Substitutions in a nanobody modeled against an MPN domain protein

The target, an MPN domain-containing protein from Alphaproteobacteria (possibly one domain of it): MRPEAMEFRNFASGYGVWLSSTAIDTILATAAQAGSRETGGILIGRYDAEGWVAEITEATSKPRGSRAGWWWFRRGTTGLRELLAARWADGYHYLGEWHYHPNGSPAPSGTDIFSMRKISVDPAYQCPEPVLVIIGGRPPQQWQLSVSVVRRETLVSLSHA

The starting nanobody (VHH): EVQLVESGGGLVQAGGSLRLSCAASGRSFTTYSMGWFRQAPGKERTFVARIFMSVDITYYADSVKGRFTISRDNAKNTVYLQMNSLKPEDTAIYYCAANVDDEEGEALLYWGQGTQVTVSS

Co-folded model of the target and the binder:
Amino acid sequence: MRPEAMEFRNFASGYGVWLSSTAIDTILATAAQAGSRETGGILIGRYDAEGWVAEITEATSKPRGSRAGWWWFRRGTTGLRELLAARWADGYHYLGEWHYHPNGSPAPSGTDIFSMRKISVDPAYQCPEPVLVIIGGRPPQQWQLSVSVVRRETLVSLSHA
Amino acid sequence: EVQLVESGGGLVQAGGSLRLSCAASGRSFTTYSMGWFRQAPGKERTFVARIFMSVDITYYADSVKGRFTISRDNAKNTVYLQMNSLKPEDTAIYYCAANVDDEEGEALLYWGQGTQVTVSS
């Protein structure tokens, strides 16, 4: 059964995130395969016509050659660079990352937040407002998401709409 | 509180140019990004352009790419929208928006009152 798309908003800041059913399906399947192990991937999409909502059209599984827990900071992952270049040509961009907390809370850890702050100021990513999606619990039986936009000095939590 | 003041709107012939300005002012805030939005009569407000204050990243709506340019002056907490090759469909109230960090560390979105741009054929 394919999950429906989900929307998250923080109305005071204006930020929003729309997670496509395809992206959610990849996140759930990848986390379910990981079981008790941490995993993650990147989020790809574009901003909507209102300019404040990140439309996440695709999530990846863990890129080949990456290190667990910190793979999103490592450059030189060959498949990742090629994927992003192809998406850029089609008008889609790196918008953030997702991470799996097996049997745990979907709340971002200090390490998660620190990692996303580094991305927000790294010009190689061209993404000053990266989205962080955390899936907790144990998919497919029980799981929860948290969605945040991470700025250099500020984490903005979004609520499921 | 943060106030946004737009200026530079007016009436212009198709093919002409206008430059809008928006200055942010207030107590104890840091501007993260600023942008322009527009609302034509009877329509929803739509995105035009956005700029980040600390990095060289800009976004444009497809309908204005190549004709409009957003720029910033960080010393004045001001952004500009240079609008060239104006068309009648650009007629709208143009609103400035700013996403700021307040002194409590909260991200907040503020809107200006808007400035009218009218493009005659």

The site brought together the target's helical Ala12 and Ser13, strand residues including Tyr15, Arg151 and Thr154, and loops carrying Tyr47 to Trp52, Pro128 and Glu129. The nanobody met it with all three CDRs and some framework. Numbering runs sequentially along each chain, without an antibody scheme. All structures and binding outcomes here are predictions from modeled interfaces, and none was measured. Each step introduced substitutions into the parent sequence, meaning the best nanobody up to that point.

The first step was Phe52Val in CDR2, upon which the complex was predicted to form more readily. Phenylalanine had lain against the target's Pro128 and Glu129, whereas valine kept only the proline. Meanwhile, binder Ser33 gained a hydrogen bond to target Trp52, binder Ala97 met the same tryptophan, and binder Arg50 settled against target Gly51. The smaller side chain may have let its neighbors approach more closely. Val52 was kept.

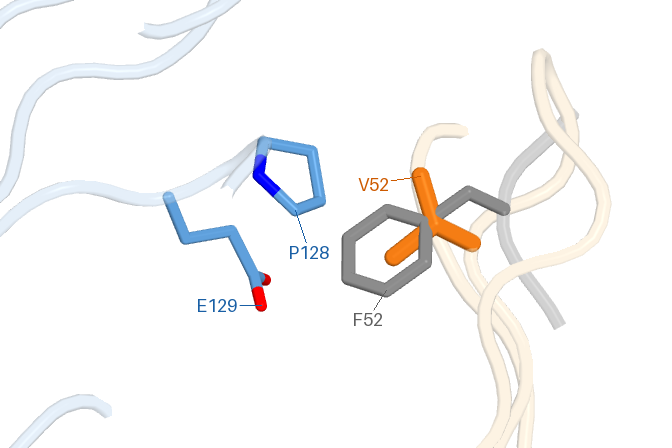
Phe52Val beside target Pro128 and Glu129, with the old side chain gray, the new one orange and target residues blue. The close-ups each come from a single predicted structure, whose polar contacts are dashed; some don't hold up in repeat predictions, and the text doesn't count them.

With Arg50Phe in CDR2, predicted binding was far weaker than for the parent sequence. The arginine had formed a salt bridge with target Glu129, hydrogen-bonded to the backbone of Gly51 and rested against Trp52. A phenyl ring can supply neither polar interaction, which probably explains why no reliable complex emerged. Arg50 stayed.

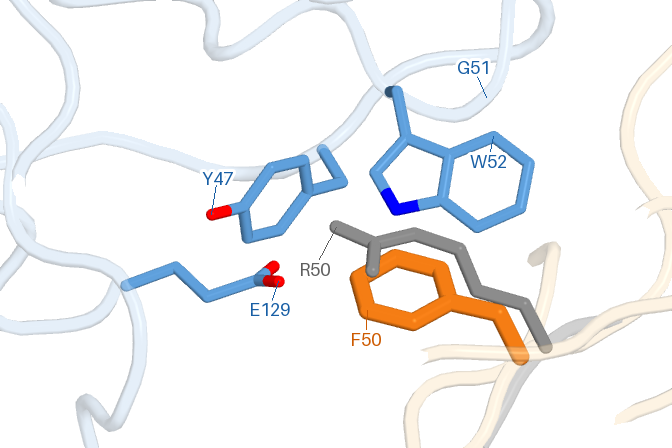
Arg50Phe with target Tyr47, Gly51, Trp52 and Glu129.

With Val52Ile in place, predicted binding stayed level. Isoleucine touched target Pro128 just as valine had, although the hydrogen bond from binder Ser33 and the contact of binder Arg50 with target Gly51 faded. The extra carbon brought no apparent benefit, and valine remained.

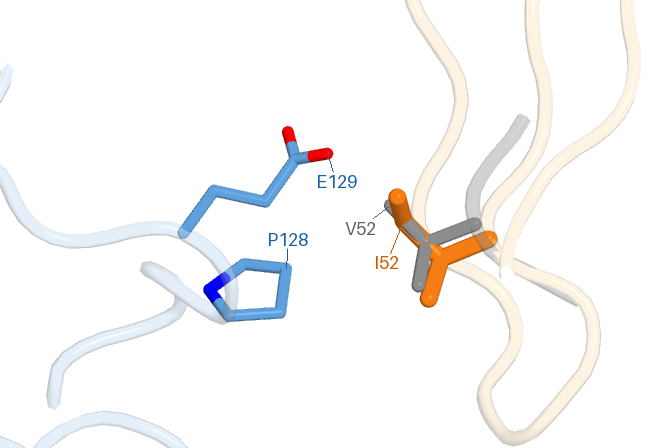
Val52Ile next to target Pro128 and Glu129.

Upon Ser33Gly/Leu108Thr, the modeled complex formed more readily. Glycine in CDR1 gave up the serine's hydrogen bond to target Trp52, while CDR3 position 108 only grazed target Ala12 and Ser13 before and after. That hydrogen bond was evidently dispensable, but the contacts did not explain the gain or show which substitution produced it. Both were carried forward.

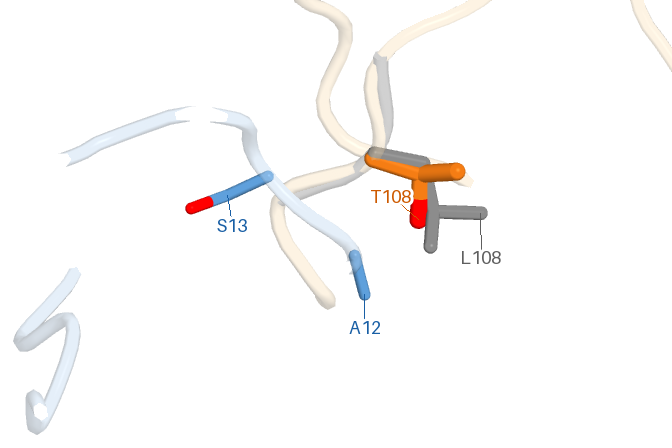
Leu108Thr near target Ala12 and Ser13.

With Val52Phe/Ser54Gly/Thr108Phe, predicted binding was weaker than for the parent sequence. Phe52 again reached target Glu129 and Phe108 leaned on target Ala12, but Gly54 in CDR2 lost the serine's hydrogen bond to target Arg152. The result agreed with the earlier preference for valine at 52, though any of the three could have contributed. None was kept.

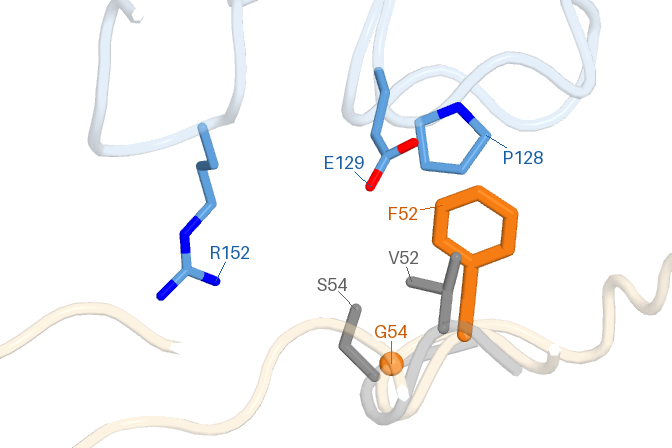
Val52Phe and Ser54Gly with target Pro128, Glu129 and Arg152.

With Asp102Thr in CDR3, predicted binding held steady. Neither side chain had a lasting partner on the target. In the framework, binder Asp62 and Lys65 came near target residues of their own charge, Asp48 and Arg46 respectively, with no clear net effect. The parent sequence was unchanged.

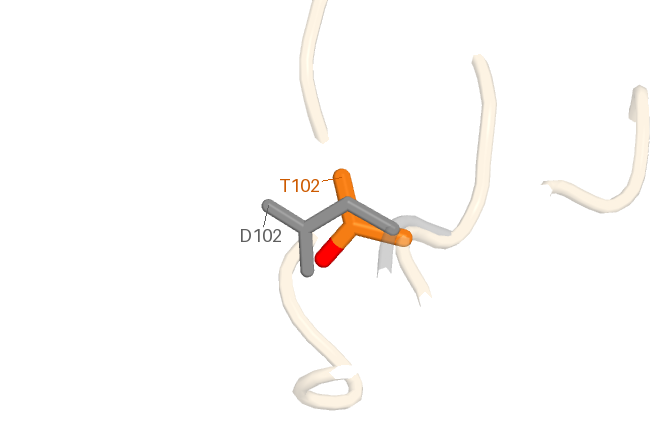
Asp102Thr, with no target residue near enough to draw.

Upon Val52Met/Tyr59Asn/Ala107Gln, the complex was predicted to form far less readily. No dependable arrangement was found, so only the old contacts offer clues. In CDR2, Val52 had touched target Pro128 and Tyr59 had lain against target Tyr47, while Ala107 in CDR3 had skimmed target Ser13, Arg151 and Val156. Losing an aromatic contact or crowding the alanine's spot could each have hurt. All three were discarded.

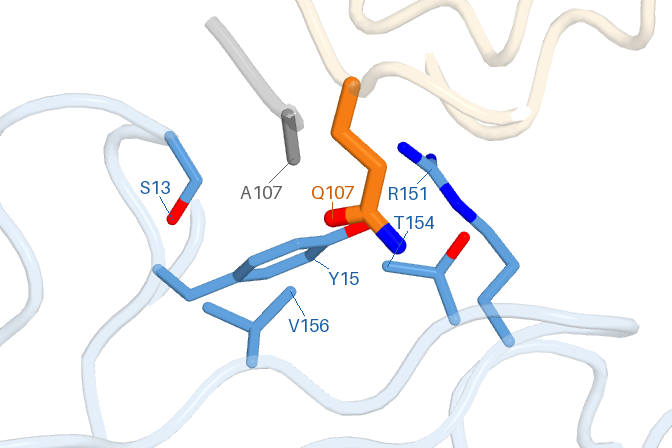
Ala107Gln among target Ser13, Tyr15, Arg151, Thr154 and Val156.

With Gly33Ser/Arg50Ser/Asn99Asp, predicted binding was much weaker than for the parent sequence, and the nanobody could not be placed reliably. Serine at 50 is too short and lacks the charge to replace arginine at target Glu129. Asn99 in CDR3 had hydrogen-bonded to target Arg151 and the Ser13 backbone, and aspartate lacks its side-chain donor. Ser33 had been tolerated earlier, making the other two likelier causes. The set was dropped.

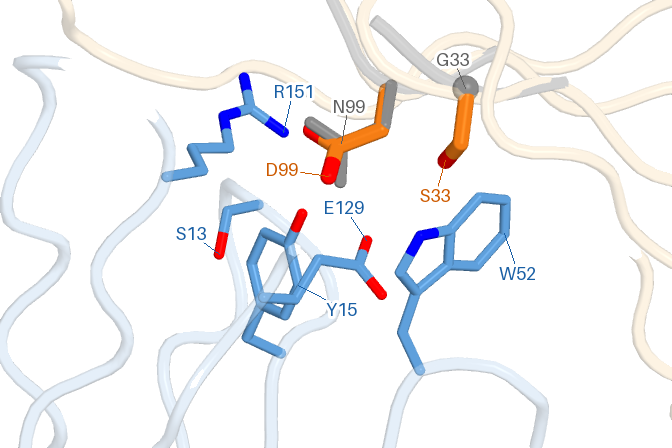
Asn99Asp and Gly33Ser laid onto the earlier design's pose, with target Ser13, Tyr15, Trp52, Glu129 and Arg151.

With Leu109Lys in CDR3, predicted binding fell sharply. Lysine preserved the backbone hydrogen bond to target Ala12 and still lay against Ser13 and Trp52, while binder Phe47 lost its packing with target Ala49. Since the local partners were unchanged, the likely cost was putting a charge where leucine had covered a nonpolar surface. Leucine stayed.

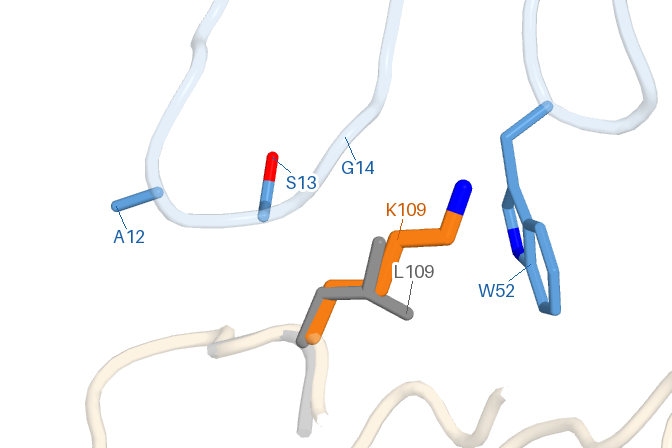
Leu109Lys against target Ala12, Ser13, Gly14 and Trp52.

Upon Thr31Ile/Asp102Thr/Glu104Gln, the complex was predicted to form more readily. None of these CDR1 and CDR3 positions held a persistent target contact, before or after. Elsewhere, binder Phe47 met target Asp48, and binder Lys65 formed a salt bridge with that aspartate despite also approaching target Arg46. The benefit therefore seemed indirect. Asp102Thr alone had been neutral, suggesting that one or both of the others mattered, and all three joined the parent sequence.

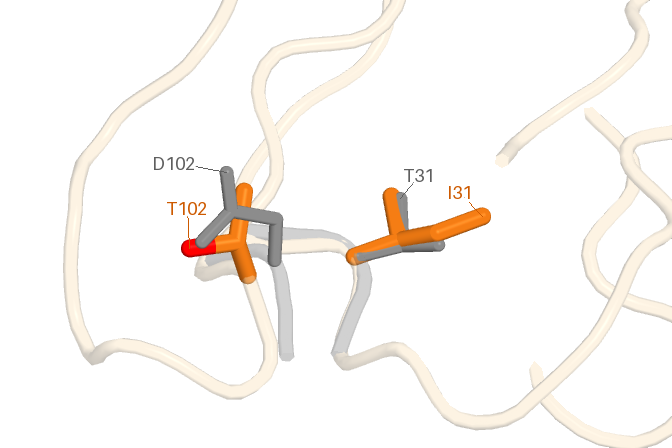
Thr31Ile and Asp102Thr, with no target residue within drawing range.

With Val52Ile/Leu109Ile, modeled binding was weaker than for the parent sequence. Ile52 reached target Glu129 as well as Pro128, and Ile109 retained leucine's partners. Because Val52Ile had been neutral in an earlier background, suspicion fell on position 109, where branching nearer the backbone might fit less well against target Trp52. Neither was retained.

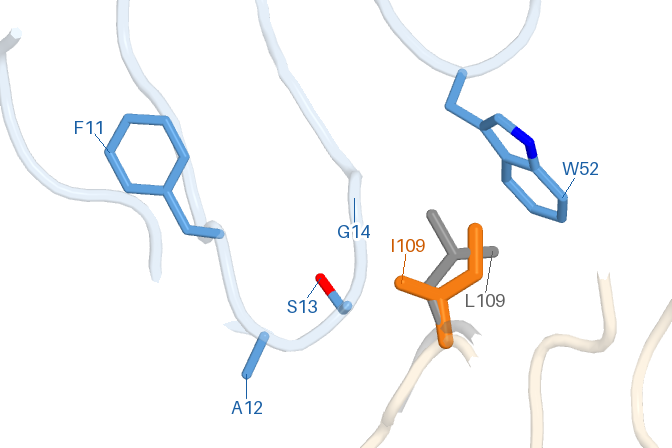
Leu109Ile with target Phe11, Ala12, Ser13, Gly14 and Trp52.

With Tyr32Gln/Gly35Phe/Tyr59Phe, predicted binding dropped steeply, and no trustworthy complex was obtained. Tyr32 in CDR1 had hydrogen-bonded to the target's Pro128 backbone while lying against Glu129, Arg151 and Arg152. Gly35 had sat just beside target Trp52, perhaps leaving no room for a ring, and Phe59 removed a hydroxyl near target Tyr47. Their effects could not be separated, and all were rejected.

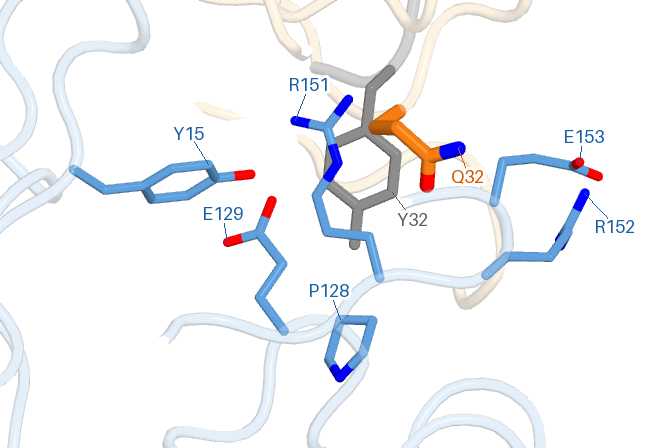
Tyr32Gln amid target Tyr15, Pro128, Glu129, Arg151, Arg152 and Glu153.

Upon Ser54Asp/Ala107Ser, the modeled complex formed less readily. Asp54 made a salt bridge with target Arg152, and Ser107 remained in light contact with much the same patch as alanine. However, binder Lys65 lost its bridge to target Asp48, and binder Val100 lost a backbone hydrogen bond to target Arg151. The new charge pair was not enough, and the parent sequence stood.

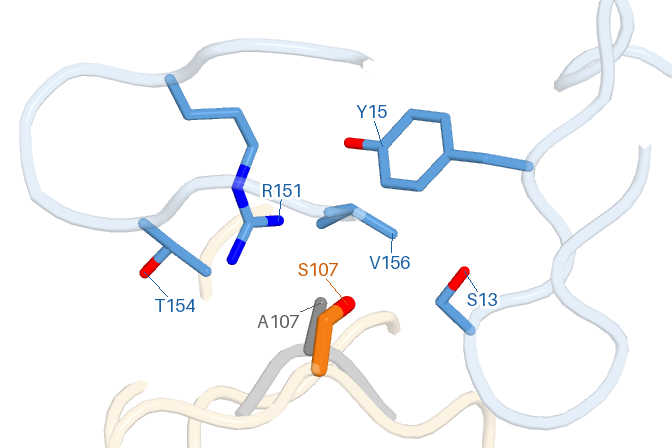
Ala107Ser facing target Ser13, Tyr15, Arg151, Thr154 and Val156.

With Arg50Trp, predicted binding was far weaker than for the parent sequence, with no credible docking. Tryptophan offers bulk and a hydrogen-bond donor, but no positive charge for target Glu129. Together with the phenylalanine and serine variants, this suggested that arginine's charge and reach both mattered. Arg50 was retained.

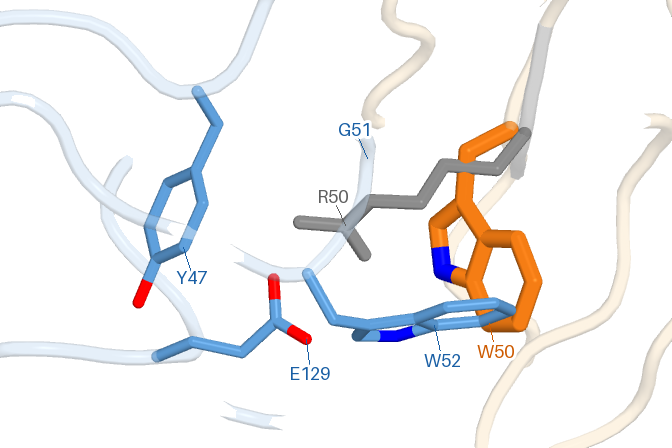
Arg50Trp superimposed on the earlier design's pose, with target Tyr47, Gly51, Trp52 and Glu129.

With Ala107Ser alone, predicted binding fell. Serine brushed target Tyr15 in addition to alanine's neighbors, while binder Phe47 and Lys65 again lost their contacts with target Asp48. This substitution could thus account for the decline seen alongside Ser54Asp. A hydroxyl with no good partner may have been unwelcome there, and alanine stayed.

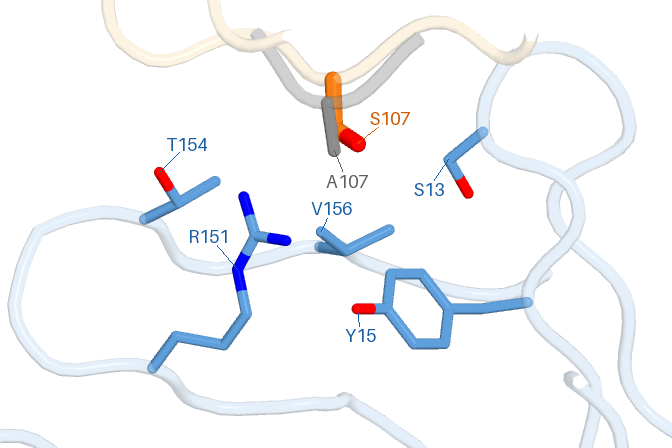
Ala107Ser on its own, with target Ser13, Tyr15, Arg151, Thr154 and Val156.

Upon Gly35Val/Val55Pro, the complex was predicted to form much less readily. Val35 pressed against target Trp52, Pro55 lost a faint contact with target Pro128, and binder Phe47 and Lys65 let go of target Asp48. Valine may have crowded the tryptophan, or proline may have distorted CDR2. Neither was carried forward.

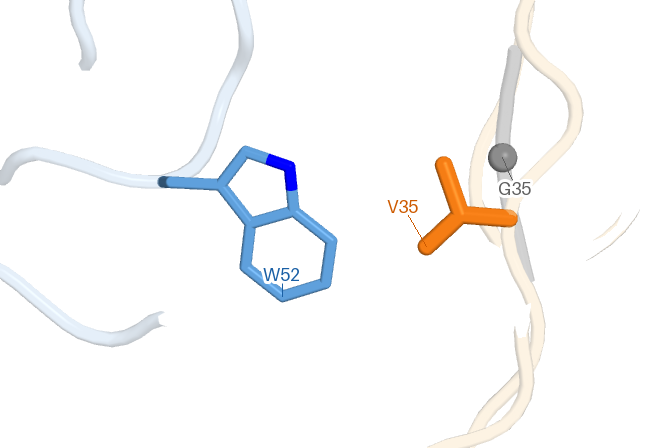
Gly35Val beside target Trp52.

With Tyr32Leu, predicted binding was weaker than for the parent sequence. Leucine kept the contact with target Arg151 but lost Glu129, Arg152 and the hydrogen bond to the Pro128 backbone. Tyrosine's broad ring and hydroxyl appeared better suited to spanning these two target segments, so it remained.

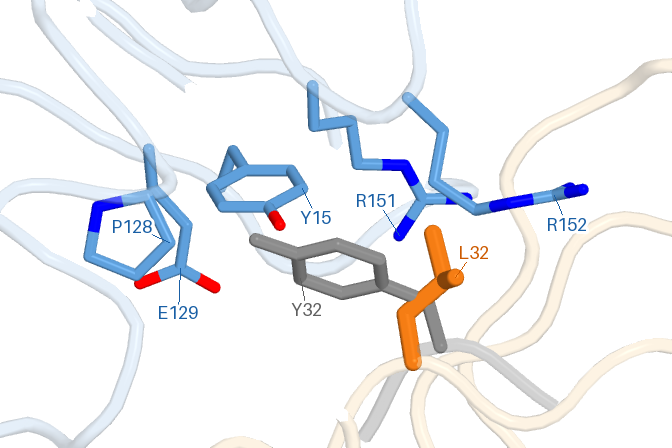
Tyr32Leu with target Tyr15, Pro128, Glu129, Arg151 and Arg152.

With Leu109Arg, predicted binding fell. The backbone bond to target Ala12 and the contacts with Ser13 and Trp52 survived, while binder Phe47 and Lys65 lost their hold on target Asp48. The penalty was milder than with lysine, but again suggested that a charge was poorly suited here. Leucine was kept.

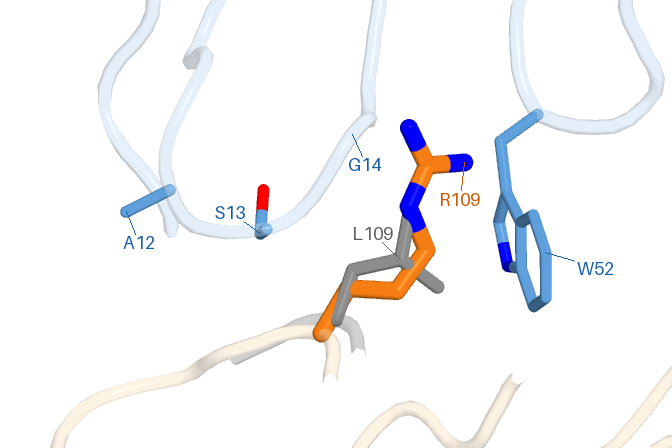
Leu109Arg near target Ala12, Ser13, Gly14 and Trp52.

The best design overall carried Thr31Ile/Ser33Gly/Phe52Val/Asp102Thr/Glu104Gln/Leu108Thr. It had a confidently modeled interface and was predicted to bind far better than the starting nanobody.

Its sequence: EVQLVESGGGLVQAGGSLRLSCAASGRSFTIYGMGWFRQAPGKERTFVARIVMSVDITYYADSVKGRFTISRDNAKNTVYLQMNSLKPEDTAIYYCAANVDTEQGEATLYWGQGTQVTVSS

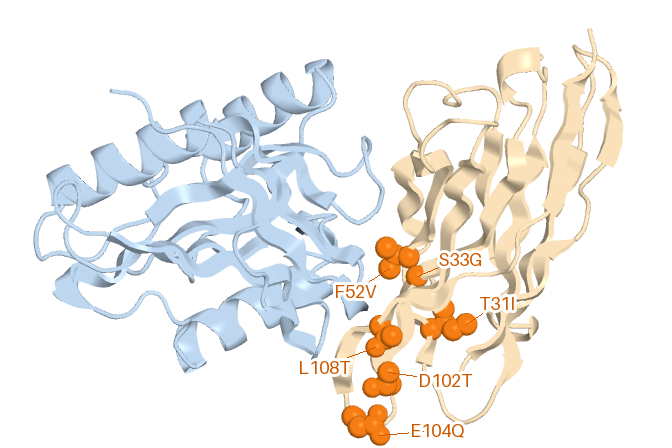
The final complex, with the target pale blue, the binder pale orange and side chains that differ from the start as orange spheres.

For this target, the predictions favor surrounding its Trp52 with binder Phe37, Arg50, Ala97, Asn99 and Leu109. Arginine at 50 also paired with target Glu129, and nonpolar leucine was preferred at 109. At target Pro128, they favor tyrosine at binder 32 and a compact aliphatic residue at 52, with alanine at 107 near target Arg151. Binder Asp101 paired with target Arg151 and Arg152, and binder Phe47, Tyr59, Asp62 and Lys65 lined the target's Arg46 to Gly51 stretch, although none of these was varied alone.

The predictions argue against replacing the binder's Arg50 or Tyr32, putting a positive charge at 109, or adding a hydroxyl at 107. Enlarging Gly35 also looked risky, though it was only tried in combination. Extra contacts were no guarantee of stronger predicted binding, and the gains came with smaller side chains or changes outside the direct interface.